# Side-chain changes in a minibinder against a LysR family regulator

The binder covered a largely hydrophobic surface where a strand runs beside a helix, together with the more polar loops around it. This surface belongs to a DNA-binding transcriptional regulator of the LysR family, from Actinomycetes. All structures and binding outcomes here are predictions from modelled interfaces, not measurements.

Target sequence: MLRDGRADVALMHRPVDDLAGFDAEELFIEGQVAIVPAKHPLARRAHVTMADISDVPDLPLARWPRLDGTYPDGPGPEVHTQSQIAQLIALGKALLVIPASSRAWQWPEHVAIPVVDAPEVTTVIAWPAHSHSRDLAAVVRTATSIADLPTRVLASAVNGR

Starting binder, 91 residues: MTKKFRKRVIKILKNSLKKIRKAIKEGLEPGEILEIPFMREDDDNDENFDVNLIKLVIRSNILAQIEKTLKTIERLVKRLIEILEEEVKND

Here is the predicted structure of the unmutated complex.
């Protein structure tokens, strides 16, 4: 919940998050992977398409909550907690499509497979459109200066070895 | 901004850094909020001890918890601490 009349800022993820009402600066872009049960035949693929994973018998795509806490319609389970969805995937009850850098949990019962045609996910630093301050600008500048964007940041890092 | 105010903000940011590191290790639940206080650019008055509150809202849950996003925030907070600590030394 964003409260207070001060500069509030968040990291958000386009297109997963609805950025209506926010201004934003891009930090980095990444592809997505499917997290599948390790014993499922999909786990042996080098890559998959969205079509490959959208109609898998008895392995529905899990549903992410919207910003307002509602869930899109669909046959897959709602994602409520870390342990809940990780366990459902391990039991062969769901799969999940998430940004490739999402590795805070690495169960041996899961395998991550690149989804070559999934929409890219852009991580942005965002703030309410009516918010403007020098403090906010300084935070945004600092975040963009440390972000791993290929053209602006990588040239400096490569030269530093 | 006064030396006393900077030291207080440094302490608050160090506590926030502990929360961020825990989130990197364990992940965040949906809707969990990380609060990162930040000084106002024009605050230079000891008697105005209010600190701008930066609320970091990470919407992604553990399976969509983007490690690179959390590590970027960790680096941001570490950088802000470094800047403030150098300003205190140069006082």

The binder met the target through its second helix, two strands and neighbouring loops. Each design was compared with its parent, the best design up to that point. Residues belong to the binder unless marked as the target's.

## 1. T72->F

T72, in the second helix, only grazed target L27, F28 and I146. With T72->F, predicted affinity rose sharply, and this design became the parent. The ring packed against all three residues as well as target A143 and A147, probably filling a hydrophobic hollow that threonine was too small and polar to occupy.

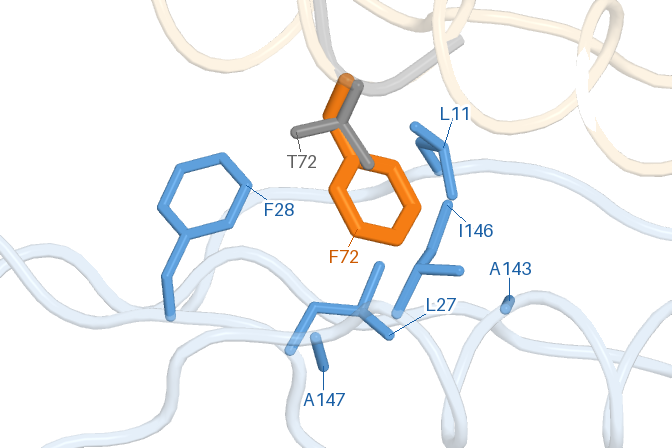
T72->F, with the old side chain in gray, the new one in orange and target residues, including L27, F28, A143 and I146, in blue. Here and below, any dashes link polar atoms that lie close in one sampled model; the discussion ignores those that don't recur across predictions.

## 2. G27->T, E29->L, L76->M

G27 had brushed target Q82, E29 had lain against target T81 and Q82 with a hydrogen bond to the latter's backbone, and L76 had rested on target T142 and A143. The design was predicted to bind far more weakly and was dropped. M76 also reached target I146, but T27 added nothing, L29 had no lasting contact, and the backbone of R40 and E41 lost its bonds to target D135. These polar losses may have mattered, though no single change could be blamed.

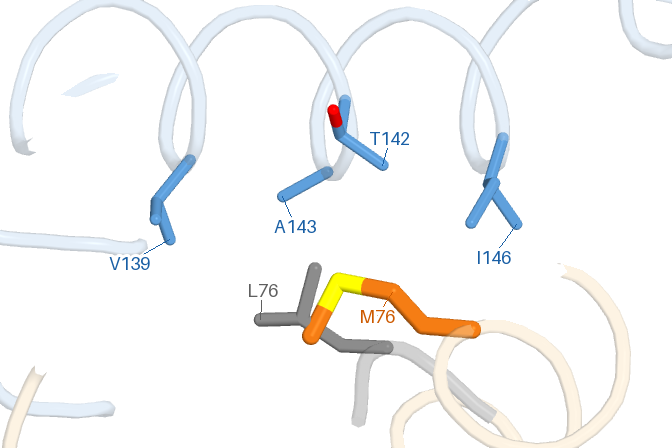
L76->M beside target V139, T142, A143 and I146.

## 3. E29->T, I62->W, R75->H

In the parent, E29 contacted target T81 and Q82, loop residue I62 sat against target V16 and P99, and R75 hydrogen-bonded to the backbone of target I146. Together the changes were expected to hurt, so the parent stayed. W62 moved to target W64 and I98, T29 disengaged, and H75 traded its hydrogen bond for packing. The new aromatic contacts apparently did not repay the losses.

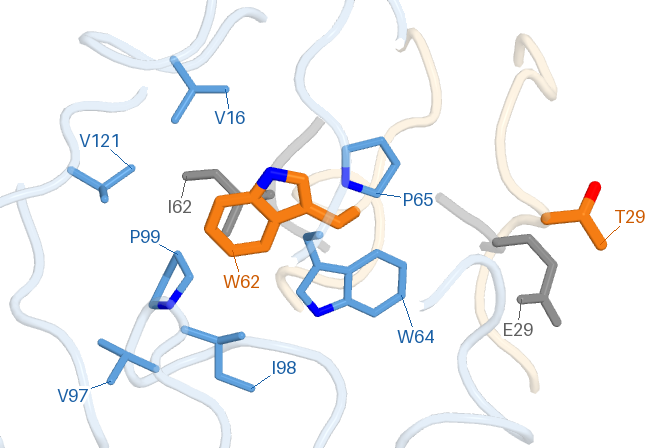
I62->W and E29->T, with target V16, W64, I98 and P99.

## 4. K68->R

K68, early in the second helix, lay against target F28 and S101. Arginine left predicted affinity about level and was not adopted. It kept the contact with target F28 and formed a salt bridge with target D148, while E67 lost its bridge to target R103, a possibly even exchange.

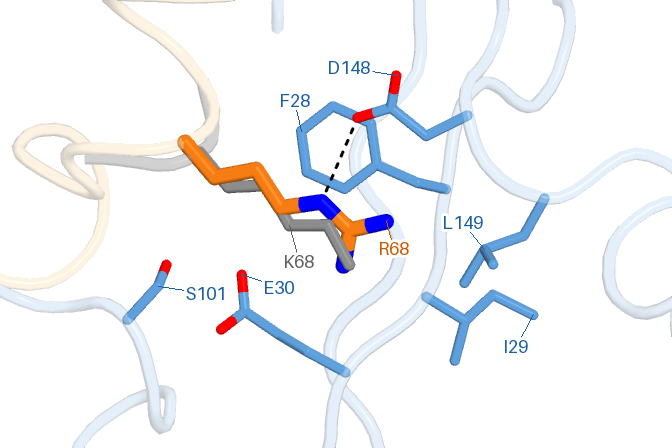
K68->R near target F28, S101 and D148.

## 5. I54->F

I54, in the second strand, touched target D8 and D135. The phenylalanine design was predicted to bind about as tightly, and the parent was retained. Of the two contacts, F54 kept only target D8. These acidic neighbours probably offered a larger hydrophobic group little to gain.

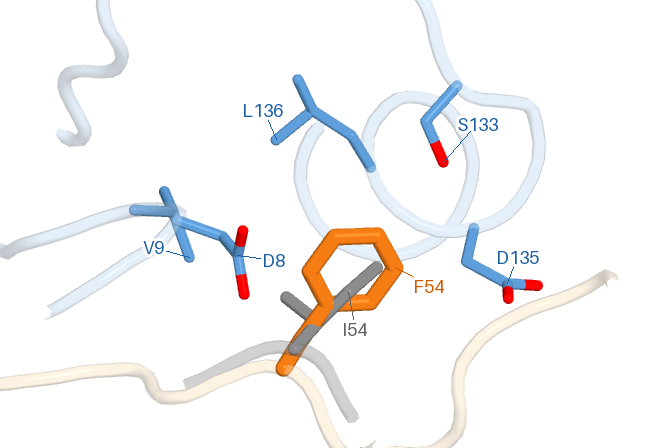
I54->F beside target D8, V9 and D135.

## 6. L28->H, K55->F, I73->R

The backbone of L28 had bonded to target Q82, that of K55 had paired with target D8 and V9, and I73 had leaned on target L11. The combination was predicted to destabilize the complex and was set aside. The binder shifted, H28 lost contact and F55 no longer paired with the target backbone, although R73 still touched target L11. Disrupted strand pairing and a charge beside leucine were both plausible causes.

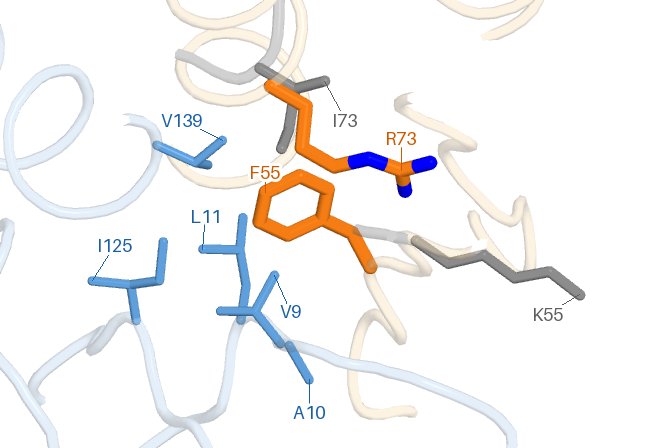
K55->F and I73->R near target V9, A10 and L11, with the old binder laid onto the new pose.

## 7. E67->W, K68->N, R79->D

Along the second helix, E67 had formed a salt bridge with target R103, K68 had touched target F28 and S101, and R79 had covered target T142 and I146. Predicted affinity fell, and none of the changes was kept. W67 and N68 made backbone hydrogen bonds to target S101, but the salt bridge disappeared and D79 hardly reached the target helix. The lost charge pair or the shorter side chains may have been responsible.

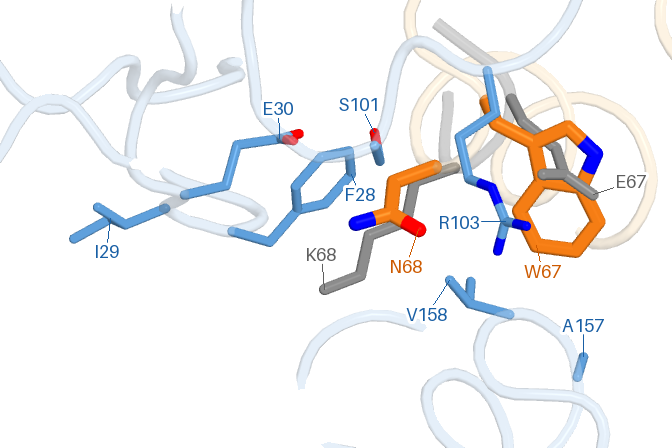
K68->N and E67->W, with target F28, S101 and R103.

## 8. L63->G, Q65->S, I73->A

In the loop before the second helix, L63 had packed against target W64 and W105, and Q65 had hydrogen-bonded to target Q82, R103 and A104. I73 had contacted target L11. This design was predicted to bind more tightly and became the parent, carrying all three changes forward with F72. S65 formed a hydrogen bond to target E30, while G63 and A73 made only glancing contact. Elsewhere, P30 gained target Q82 and M39 gained target V139. Smaller side chains may have let the binder settle differently, but their separate contributions were unresolved.

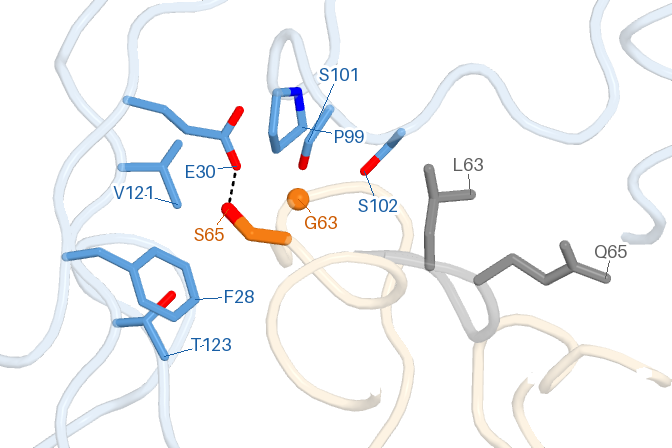
Q65->S and L63->G near target E30, P99 and V121, with the old binder laid onto the new pose.

## 9. D42->V

Loop residue D42 made a salt bridge with target R134 and a backbone hydrogen bond to the like-charged target D135. Valine was expected to make little difference and was not retained. It held no stable contact, so the loss of attraction may have been offset by relief from repulsion.

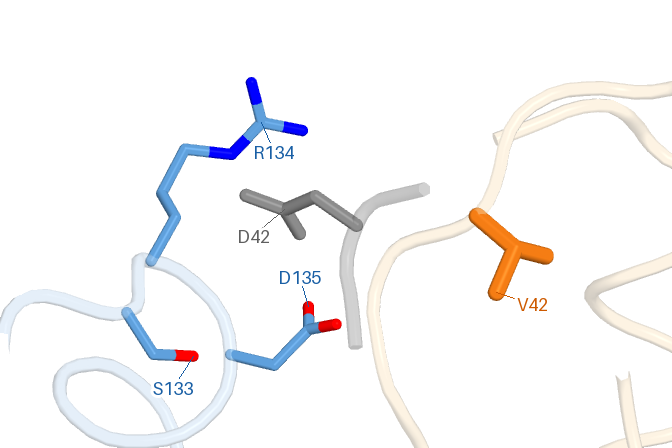
D42->V beside target S133, R134 and D135.

## 10. A64->I, E67->Q, K68->Q

A64 had sat against target H13, E67 had skimmed target S101, R103 and A104, and K68 had contacted target F28 and S101. Weaker binding was predicted, leaving the parent in place. I64 reached target W64, Q82, I85 and W105, and both glutamines made backbone bonds to target S101. However, the binder moved, and the contacts that P30 and M39 had gained in design 8 were lost. That rearrangement may have cost more than the new packing supplied.

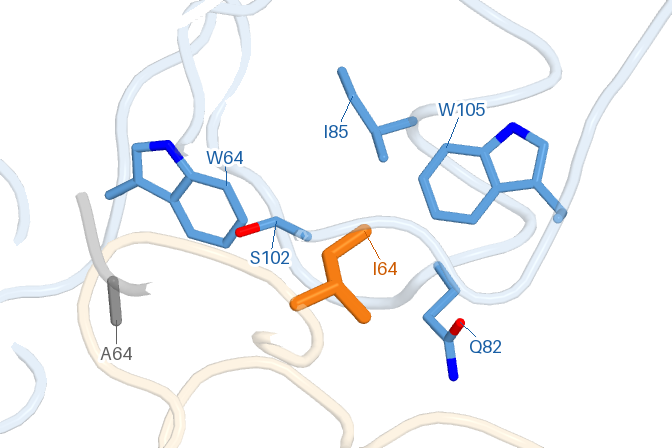
A64->I among target W64, Q82, I85 and W105, with the old binder laid onto the new pose.

## 11. D42->S, V57->A, N61->V

D42 had engaged target R134 and D135, and N61 had touched target V16. V57 had packed against target M1 and A7 while pairing with the backbone of target V9 and L11. The changes lowered predicted affinity and were discarded. S42 disengaged, A57 kept the pairing but lost target A7, and V61 added a backbone bond to target W64. Since D42 had been dispensable in design 9, positions 57 and 61 seemed the likelier causes.

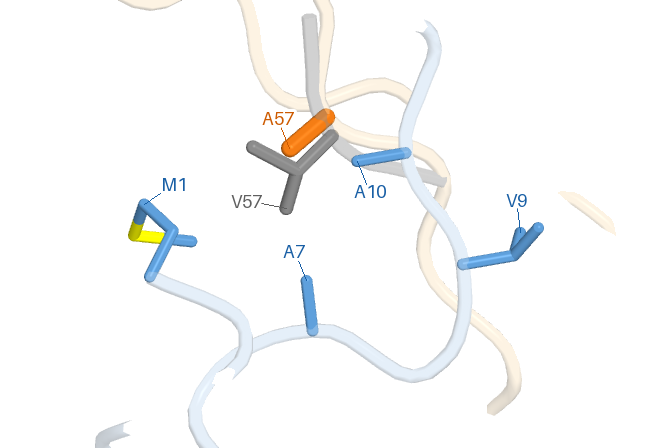
V57->A beside target M1, A7, V9 and A10.

## 12. G63->W

G63 made only faint contact with target V16, P99 and V121. Tryptophan was predicted neither to stabilize nor to destabilize the complex appreciably, so glycine stayed. The ring packed against target V16, W64 and L96, and the contacts did not explain the lack of benefit. Small size was apparently not required here.

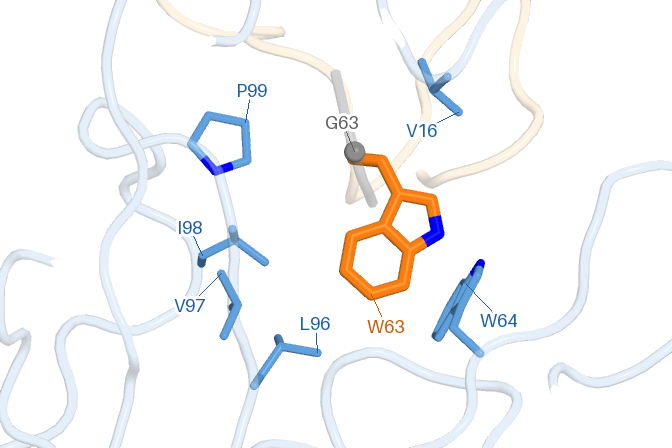
G63->W among target V16, W64, L96 and P99.

## 13. R40->K

R40, in the first strand, scarcely reached target D135. Predicted affinity held steady with lysine, and the parent was kept. K40 was just as peripheral, which probably explained why either positive side chain would do.

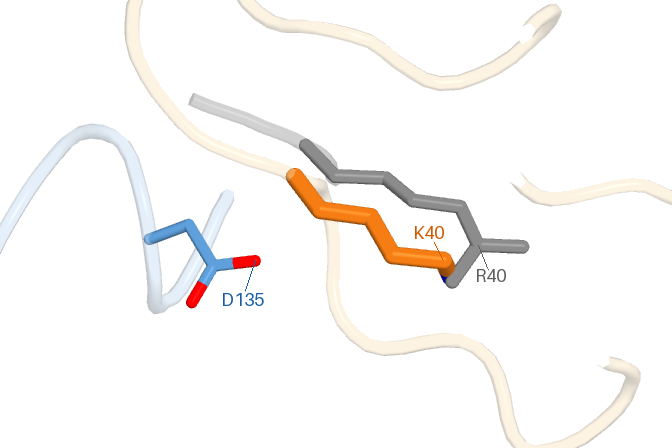
R40->K near target D135.

## 14. P30->S, I62->M, K68->S

P30 had rested on target W64 and Q82, I62 on target W64 and L96, and K68 on target F28 and S101. This set was expected to hurt binding and was not carried forward. S30 lost contact, M62 exchanged target L96 for target Q82 and W105, and S68 hydrogen-bonded to target S101. Reduced nonpolar surface at positions 30 and 68 was one possible reason.

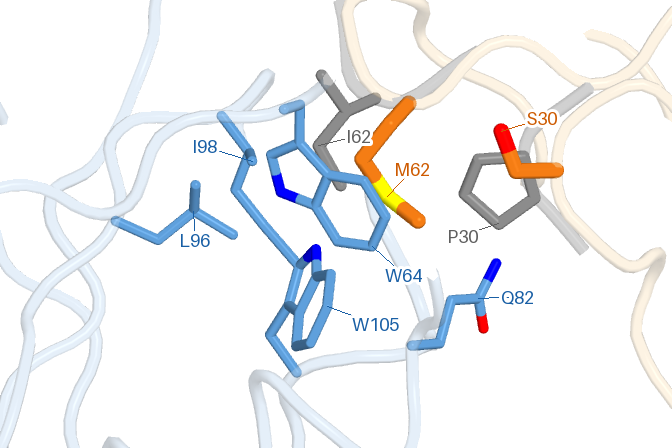
I62->M and P30->S, with target W64, Q82, L96 and W105.

## 15. N61->D

N61 lay against target V16, in the loop after the second strand. Aspartate was predicted to destabilize the complex, so asparagine remained. D61 gained a backbone bond to target W64 but sat close to target D17, and D42 lost its bonds to target R134 and D135. Charge repulsion likely contributed. The uncharged V61 of design 11 had made the same backbone bond, so a rearranged loop may also have mattered.

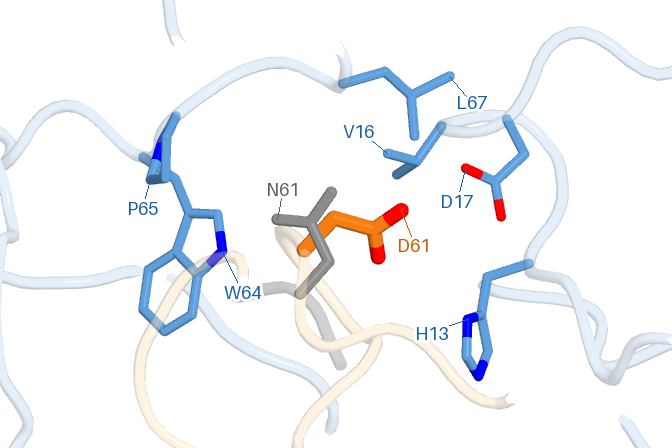
N61->D near target V16, D17 and W64.

## The best design

Design 8 ranked best. It carried L63->G, Q65->S, T72->F and I73->A and was predicted to bind far more tightly than the start.

Final sequence: MTKKFRKRVIKILKNSLKKIRKAIKEGLEPGEILEIPFMREDDDNDENFDVNLIKLVIRSNIGASIEKTLKFAERLVKRLIEILEEEVKND

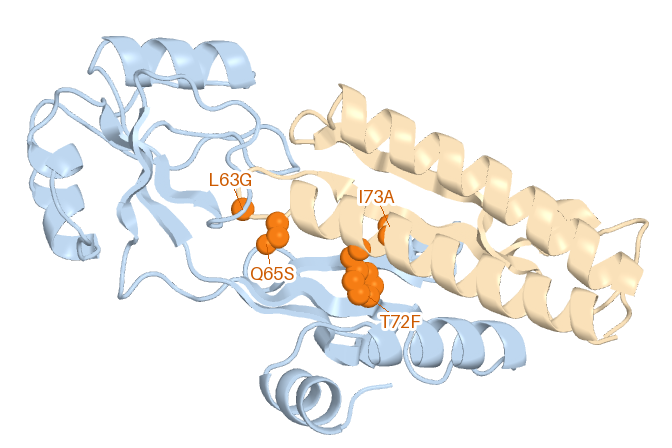
The whole final complex, with the target in pale blue, the binder in pale orange and the side chains that differ from the start as orange spheres.

## What this target wants from a binder

Above all, the predictions favored a large hydrophobic side chain, here phenylalanine, at position 72, between target L27, F28, A143 and I146. Nearby, L76, R75 and R79 lay along the target helix, while K55 and V57 paired backbone to backbone with the target strand. Position 68 appeared to suit lysine or arginine, although neutral replacements were tried only alongside other changes.

G63, S65 and A73 were favored as a group, with serine bonding to target E30. The best model also kept nonpolar P30 and I62 against target W64. Positions 40, 42, 54 and 63 tolerated the single changes tried.

The predictions argued against a negative charge at position 61 and, less directly, against disturbing the strand pairing or adding bulk that might displace the binder. Extra packing outside the hollow around F72 did not by itself raise predicted affinity.